# Interface edits in a nanobody designed against Anaplasma thioredoxin

The target was thioredoxin from Anaplasma, a small redox protein, and the binder was a 114-residue nanobody.

Target sequence: MAHVTEIGDSDFADKVERKSGIVVVDFWAPWCGPCVAFAPQLDKIAERYSGKIDVYKLNVQDHQETPIKFGVSAVPTLIVFKNGVESARIVGVNLQQLLSAIDGAIGSQN

Starting nanobody: DVQLQESGGGLVQAGGSLRLSCAASGSLLGFYAVGWWRQAPGKEREFVARIIGGTTTDLADSVKGRFTISIDSAENTLALQMNRLKPEDTAVYYCFARLFNEYWGQGTQVTVSS

Modelled complex:
Amino acid sequence: MAHVTEIGDSDFADKVERKSGIVVVDFWAPWCGPCVAFAPQLDKIAERYSGKIDVYKLNVQDHQETPIKFGVSAVPTLIVFKNGVESARIVGVNLQQLLSAIDGAIGSQN
Amino acid sequence: DVQLQESGGGLVQAGGSLRLSCAASGSLLGFYAVGWWRQAPGKEREFVARIIGGTTTDLADSVKGRFTISIDSAENTLALQMNRLKPEDTAVYYCFARLFNEYWGQGTQVTVSS
């Protein structure tokens, strides 16, 4: 099973903002039922796109600076970053929208 | 972004019941707190009921035993069941949701006639 790494306020810049390529970040909280239920699907996405994207998750209960900076209004929110810049944002669980955003970011790297 | 829309307000006689609903553009379970506030003419907006962390309910003393708050996760609606209504319950009722920022609906009028 792919291992979606947790990141936080202290390493977000290095792992996401200063990273070339495509990075997906799942902003989640342990009290959020839909977030917890989505985790296995995120693992499958990380496996499916292995070598093409990086996938991280950030617990907004423990790390509040980053979600505030990016205007995270509710959890889960998944943000697709391309070369350190937000390319797409999915608020709530929407697997098809997330997959489309990832594929779009991959296709537009040219 | 986050949009909240109340419905179910109206005119009801004292002792009657009314059910308010709030539809949200994002999952209600994705906010740390969701709830209802109300504002009567000439008064400050006051707390009515909320759900914290999807599970913990909190009600104002003035509505305990009469009002029930719930989330219908399948319909993604926040409900306020109001029973044994009194004229002093007359107000505009506002849905709210909060993770970091507060989001408010436009309000729905509840009028309780004696």

The site spanned the target's Trp31 and Pro34, the loop from Val72 to Pro76, and a largely nonpolar patch formed by Val60 and the helical residues Gln64, Pro67 and Ile68. The nanobody approached it through CDR1 (Leu29, Gly30, Phe31, Tyr32) and CDR3 (Leu99, Phe100, Tyr103). Numbering is sequential along each chain and follows no antibody scheme.

All structures and binding effects were computed, not measured. Each variant was built on and compared with the parent, the best design up to that point.

## Gly30Ile and Phe100Tyr

Introduced together, Gly30Ile and Phe100Tyr compromised predicted affinity. In the parent, Gly30 formed a backbone-to-backbone hydrogen bond with target Val75, and Phe100 lay against target Val60, Gln64, Pro67 and Ile68. The variant could not be placed reliably. A branched side chain may have crowded the hydrogen bond, or a hydroxyl may have suited the nonpolar patch poorly.

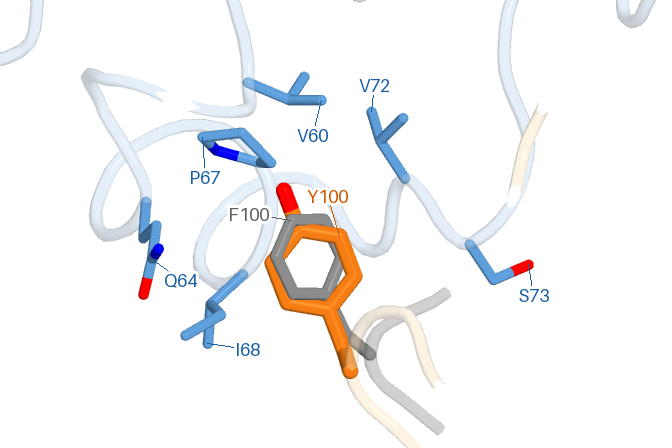
Phe100Tyr near target Val60, Gln64, Pro67 and Ile68, with the old side chain gray, the new one orange and target residues blue. Only one of the repeated predictions is pictured each time, with dashes for its possible hydrogen bonds; some don't hold up in repeat predictions, and the text doesn't count them.

## Tyr32Glu

Tyr32Glu was computed to be unfavorable for binding. Tyr32 had rested against target Trp31, whereas the variant had no dependable binding mode. A carboxylate is probably a poor substitute for a ring beside an indole.

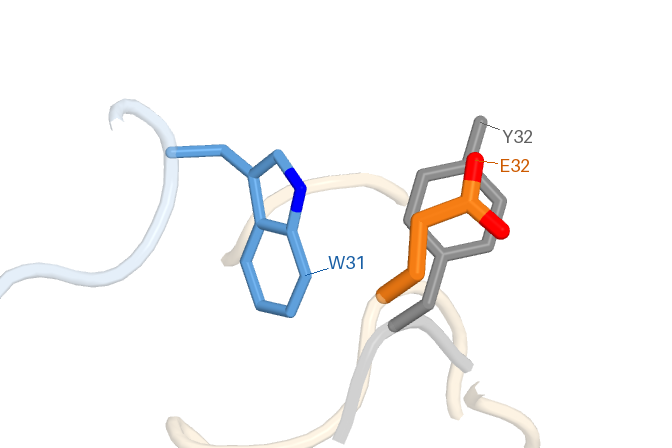
Tyr32Glu beside target Trp31.

## Gly30Arg and Tyr32Val

With Gly30Arg and Tyr32Val, predicted recognition was poorer than in the parent, and the binder's position became uncertain. Arginine added a charge beside the bond to target Val75, while valine removed the ring that met target Trp31. Either could have been responsible.

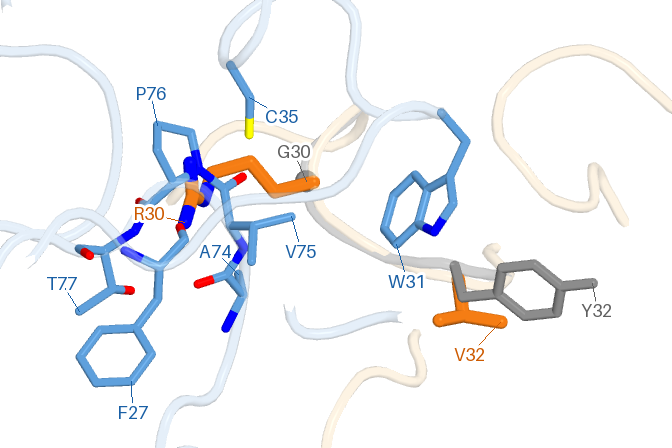
Gly30Arg and Tyr32Val laid onto the parent's pose, near target Trp31, Ala74, Val75 and Pro76.

## Tyr103Arg

The modelled effect of Tyr103Arg on binding was unfavorable. Tyr103 had lain against target Ser73, and no convincing complex emerged with arginine. A flexible, charged side chain may have fitted this spot less well than a neutral ring.

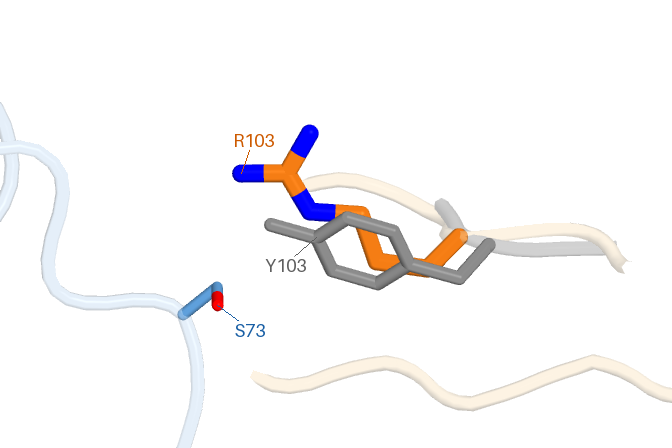
Tyr103Arg beside target Ser73.

## Phe31Arg and Asn101Arg

Phe31Arg and Asn101Arg lowered the expected affinity. Phe31 had covered target Ala74, Asn101 had made no lasting contact, and the variant's placement was unresolved. Exchanging a ring for a charge against alanine's methyl group was the likelier cause, although it was not tested alone.

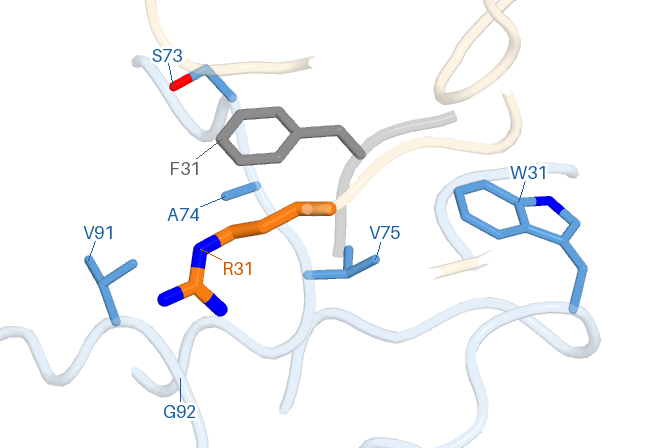
Phe31Arg near target Trp31, Ser73, Ala74 and Val75.

## Phe31Tyr and Tyr32His

The pairing of Phe31Tyr and Tyr32His was predicted to be favorable, and this variant became the parent. Tyr31 still met target Ala74, and His32 still met target Trp31. Both edits preserved an aromatic ring while changing its size and polarity. The unchanged contacts did not explain the gain, and neither edit could be credited separately.

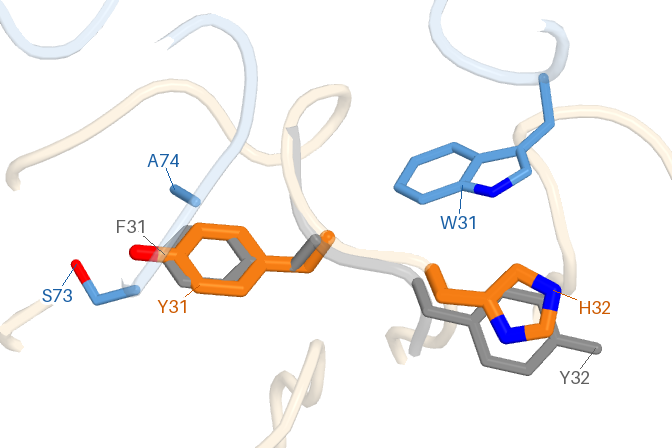
Phe31Tyr and Tyr32His with target Trp31, Ser73 and Ala74.

## Tyr31Arg and His32Tyr

In the Tyr31Arg and His32Tyr variant, modelled recognition was far poorer than in the parent. Contacts with target Ala74 and Trp31 gave way to an ill-defined complex. Tyrosine at position 32 had been workable in the starting design, so suspicion again fell mainly on arginine at position 31.

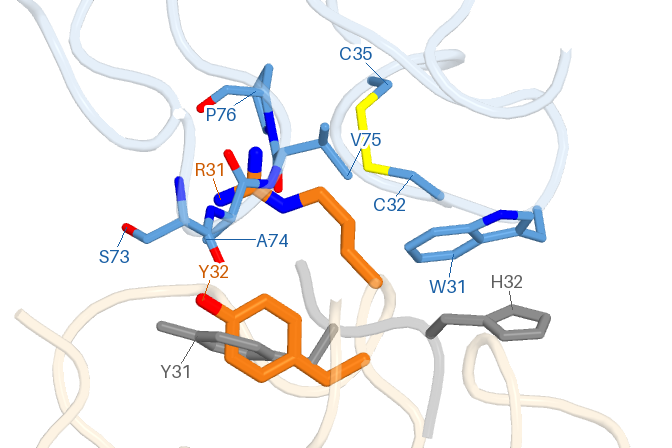
Tyr31Arg and His32Tyr laid onto the parent's pose, near target Trp31, Ser73 and Ala74.

## Leu99Met

The computed effect of Leu99Met was strongly unfavorable. Leu99 in CDR3 had nestled among target Trp31, Ser73 and Ala74, but the methionine variant could not be positioned with confidence. Both residues are hydrophobic, which suggested that leucine's compact, branched shape mattered here.

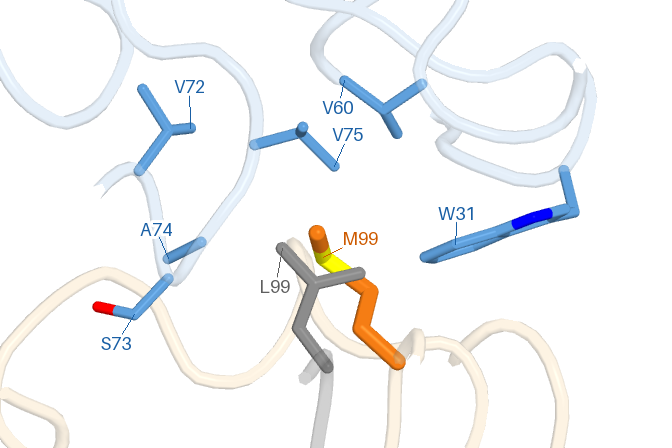
Leu99Met among target Trp31, Val72, Ser73 and Ala74.

## Leu29Tyr and Tyr103Ile

With Leu29Tyr and Tyr103Ile, predicted affinity was roughly conserved, and the parent was kept. Tyr29 lay on target Pro34 as leucine had. Tyr103 only grazed target Ser73 in this parent, and isoleucine made no steady contact. There may have been little to lose at position 103, though offsetting effects remained possible.

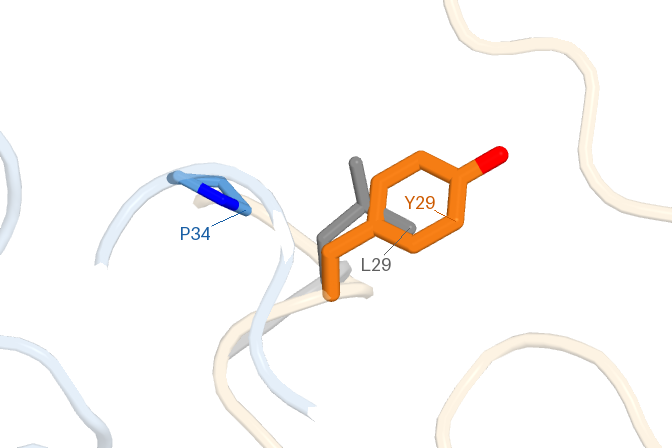
Leu29Tyr beside target Pro34.

## Tyr103Phe

Tyr103Phe was favorable for predicted binding and was carried forward. Where tyrosine had only brushed target Ser73, phenylalanine packed against it. Removing the hydroxyl probably let the ring settle closer without burying a polar group.

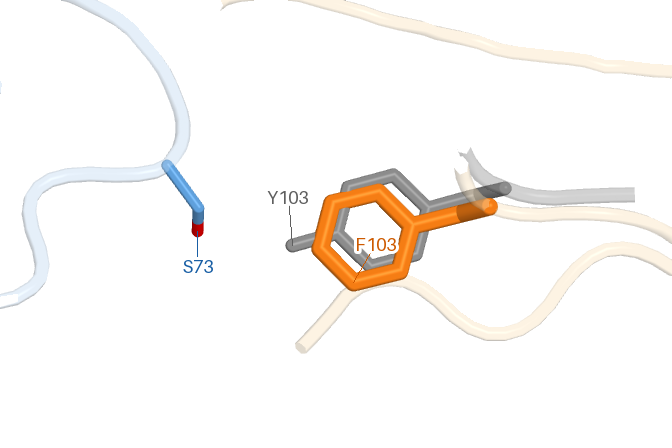
Tyr103Phe beside target Ser73.

## Tyr31Pro and Gly53Thr

With Tyr31Pro and Gly53Thr, recognition was expected to be much poorer than in the parent, and no reliable arrangement was found. Proline removed the ring over target Ala74 and would constrain the CDR1 backbone. Threonine added a branched side chain in CDR2, where Gly53 had only skimmed target Trp31. Their contributions could not be separated.

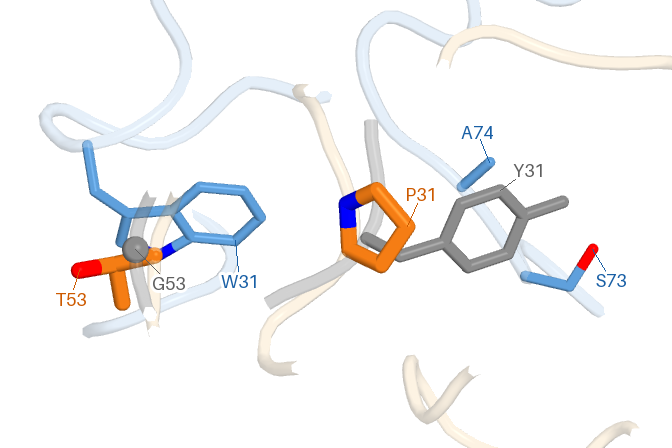
Tyr31Pro and Gly53Thr laid onto the parent's pose, near target Trp31, Ser73 and Ala74.

## Tyr31Thr and Leu99Ile

The predicted effect of Tyr31Thr with Leu99Ile was markedly unfavorable, and the binding mode was left in doubt. Both replaced residues had contacted target Ala74, with Leu99 also reaching Trp31 and Ser73. Threonine is much shorter than tyrosine, and isoleucine branches nearer the backbone than leucine, so either could have spoiled the fit.

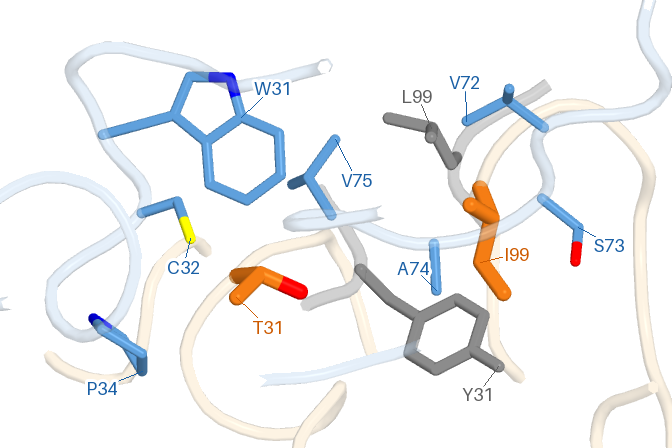
Tyr31Thr and Leu99Ile laid onto the parent's pose, near target Trp31, Ser73 and Ala74.

## Leu29Tyr and Gly53Asp

Introduced into the binder, Leu29Tyr and Gly53Asp left computed affinity about the same and were not retained. Tyr29 preserved the contact with target Pro34. Asp53 packed against target Trp31 and hydrogen-bonded to it, where glycine had hardly made contact. The cost of stripping water from a carboxylate may have cancelled the benefit.

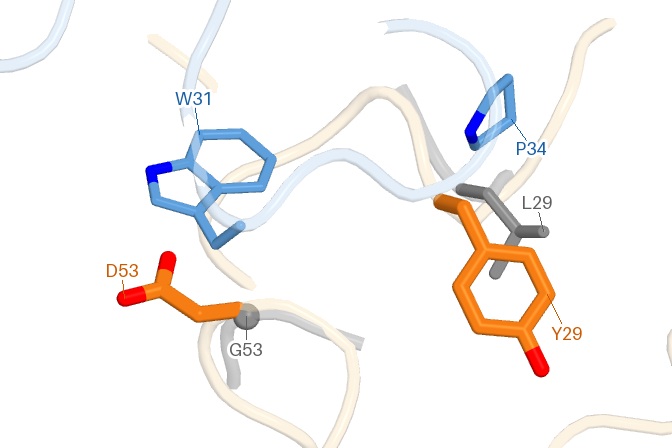
Leu29Tyr and Gly53Asp with target Pro34 and Trp31.

## Leu29Pro and Gly30Leu

Leu29Pro with Gly30Leu was modelled as highly unfavorable. The parent's contact with target Pro34 and backbone bond to target Val75 could no longer be assigned, because the pose was uncertain. Proline may have distorted CDR1, or leucine may have had the wrong shape for position 30.

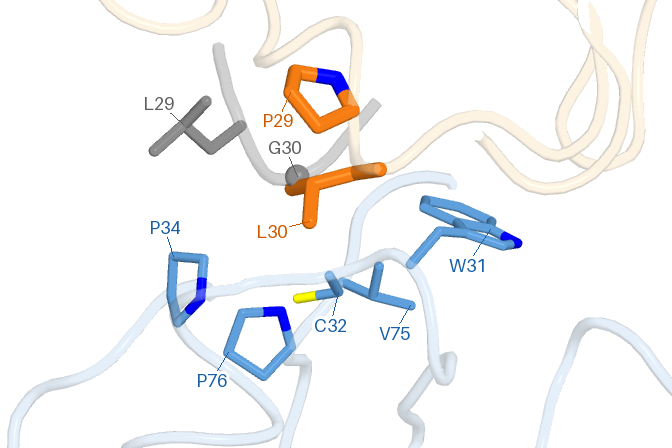
Leu29Pro and Gly30Leu near target Pro34, Val75 and Pro76.

## Tyr31His

In the Tyr31His variant, predicted recognition fell far below that of the parent. Tyrosine had covered target Ala74, whereas histidine yielded no trustworthy complex. Aromaticity alone was apparently insufficient, and this position seemed to need the larger, less polar ring of phenylalanine or tyrosine.

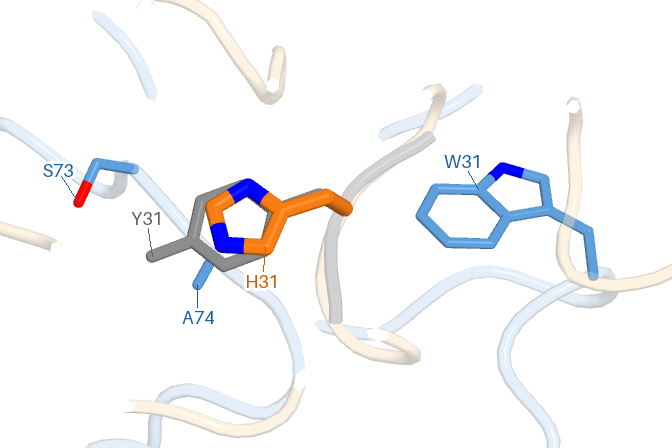
Tyr31His laid onto the parent's pose, near target Trp31, Ser73 and Ala74.

## Leu29Phe and Gly30Tyr

The computed effect of Leu29Phe with Gly30Tyr was favorable, and the variant became the parent. Phe29 kept the contact with target Pro34. Tyr30 retained glycine's backbone bond to target Val75, added packing against target Pro34, Val75, Pro76 and Gly92, and hydrogen-bonded to the backbone of target Val93.

A flat ring with a polar tip plausibly suited this nonpolar surface edged by accessible backbone. Isoleucine, arginine and leucine lack that combination, although each had been tested only alongside another edit.

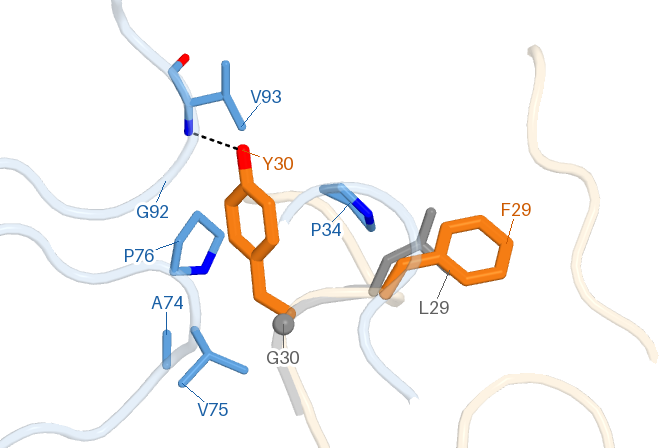
Leu29Phe and Gly30Tyr with target Pro34, Val75, Pro76, Gly92 and Val93.

## Phe29Leu

Reverting through Phe29Leu left predicted affinity essentially unchanged, and the parent kept Phe29. Either side chain rested on target Pro34. Because this variant still carried Tyr30, it pointed to Gly30Tyr as the source of the preceding gain.

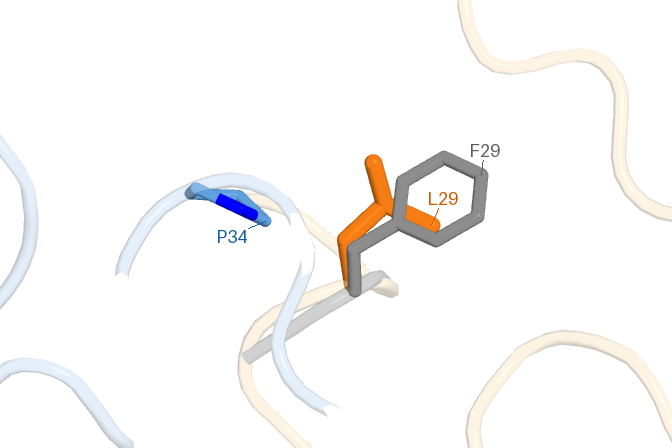
Phe29Leu beside target Pro34.

## Gly53Ala and Asn101Leu

Gly53Ala with Asn101Leu had no appreciable effect on modelled binding, and neither edit was retained. Alanine turned a marginal contact with target Trp31 into packing, while position 101 formed no persistent contact as asparagine or leucine. One added methyl group probably buried too little surface to matter.

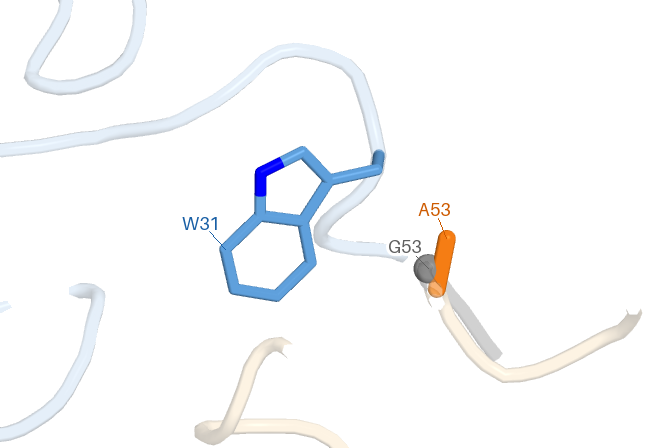
Gly53Ala beside target Trp31.

## The final design

The best design carried Leu29Phe, Gly30Tyr, Phe31Tyr, Tyr32His and Tyr103Phe. It was predicted to bind far better than the starting nanobody, although confidence in its modelled interface was only moderate.

Final nanobody: DVQLQESGGGLVQAGGSLRLSCAASGSLFYYHAVGWWRQAPGKEREFVARIIGGTTTDLADSVKGRFTISIDSAENTLALQMNRLKPEDTAVYYCFARLFNEFWGQGTQVTVSS

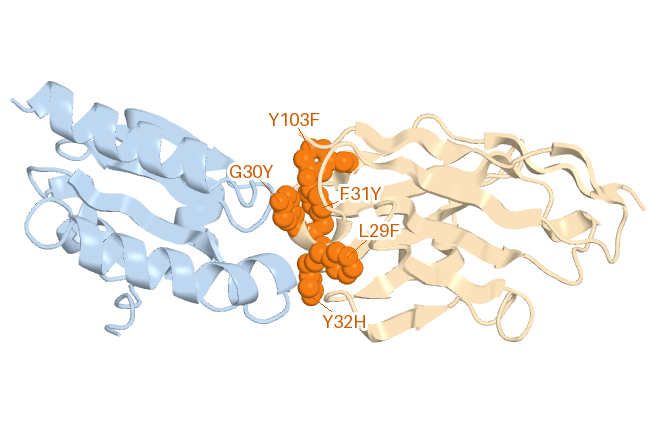
The final complex, with the target pale blue, the binder pale orange and side chains that differ from the start shown as orange spheres.

## What the predictions favor

The predictions favored an interface of mostly aromatic, uncharged side chains from CDR1 and CDR3. In CDR1, they favored tyrosine at position 30, which kept the backbone bond to target Val75 while reaching Pro76, Gly92 and Val93. Position 31 called for tyrosine or phenylalanine over target Ala74, and position 32 for histidine or tyrosine against target Trp31. Position 29 accepted leucine, phenylalanine or tyrosine on target Pro34.

In CDR3, the models favored leucine at position 99, which in the final design met target Trp31, Val72, Ser73 and Ala74. Phenylalanine was preferred at position 103, against target Ser73. Phe100 covered the patch from target Val60 to Ile68, though its only replacement was not tested alone. Variants with added contacts at position 53 brought no predicted gain.

The clearest edits to avoid were Tyr32Glu, Tyr103Arg, Tyr31His and Leu99Met, each of which lowered predicted binding by itself. Paired edits also argued, less firmly, against arginine or proline in CDR1, aliphatic side chains at position 30, threonine at 31, valine at 32 and isoleucine at 99.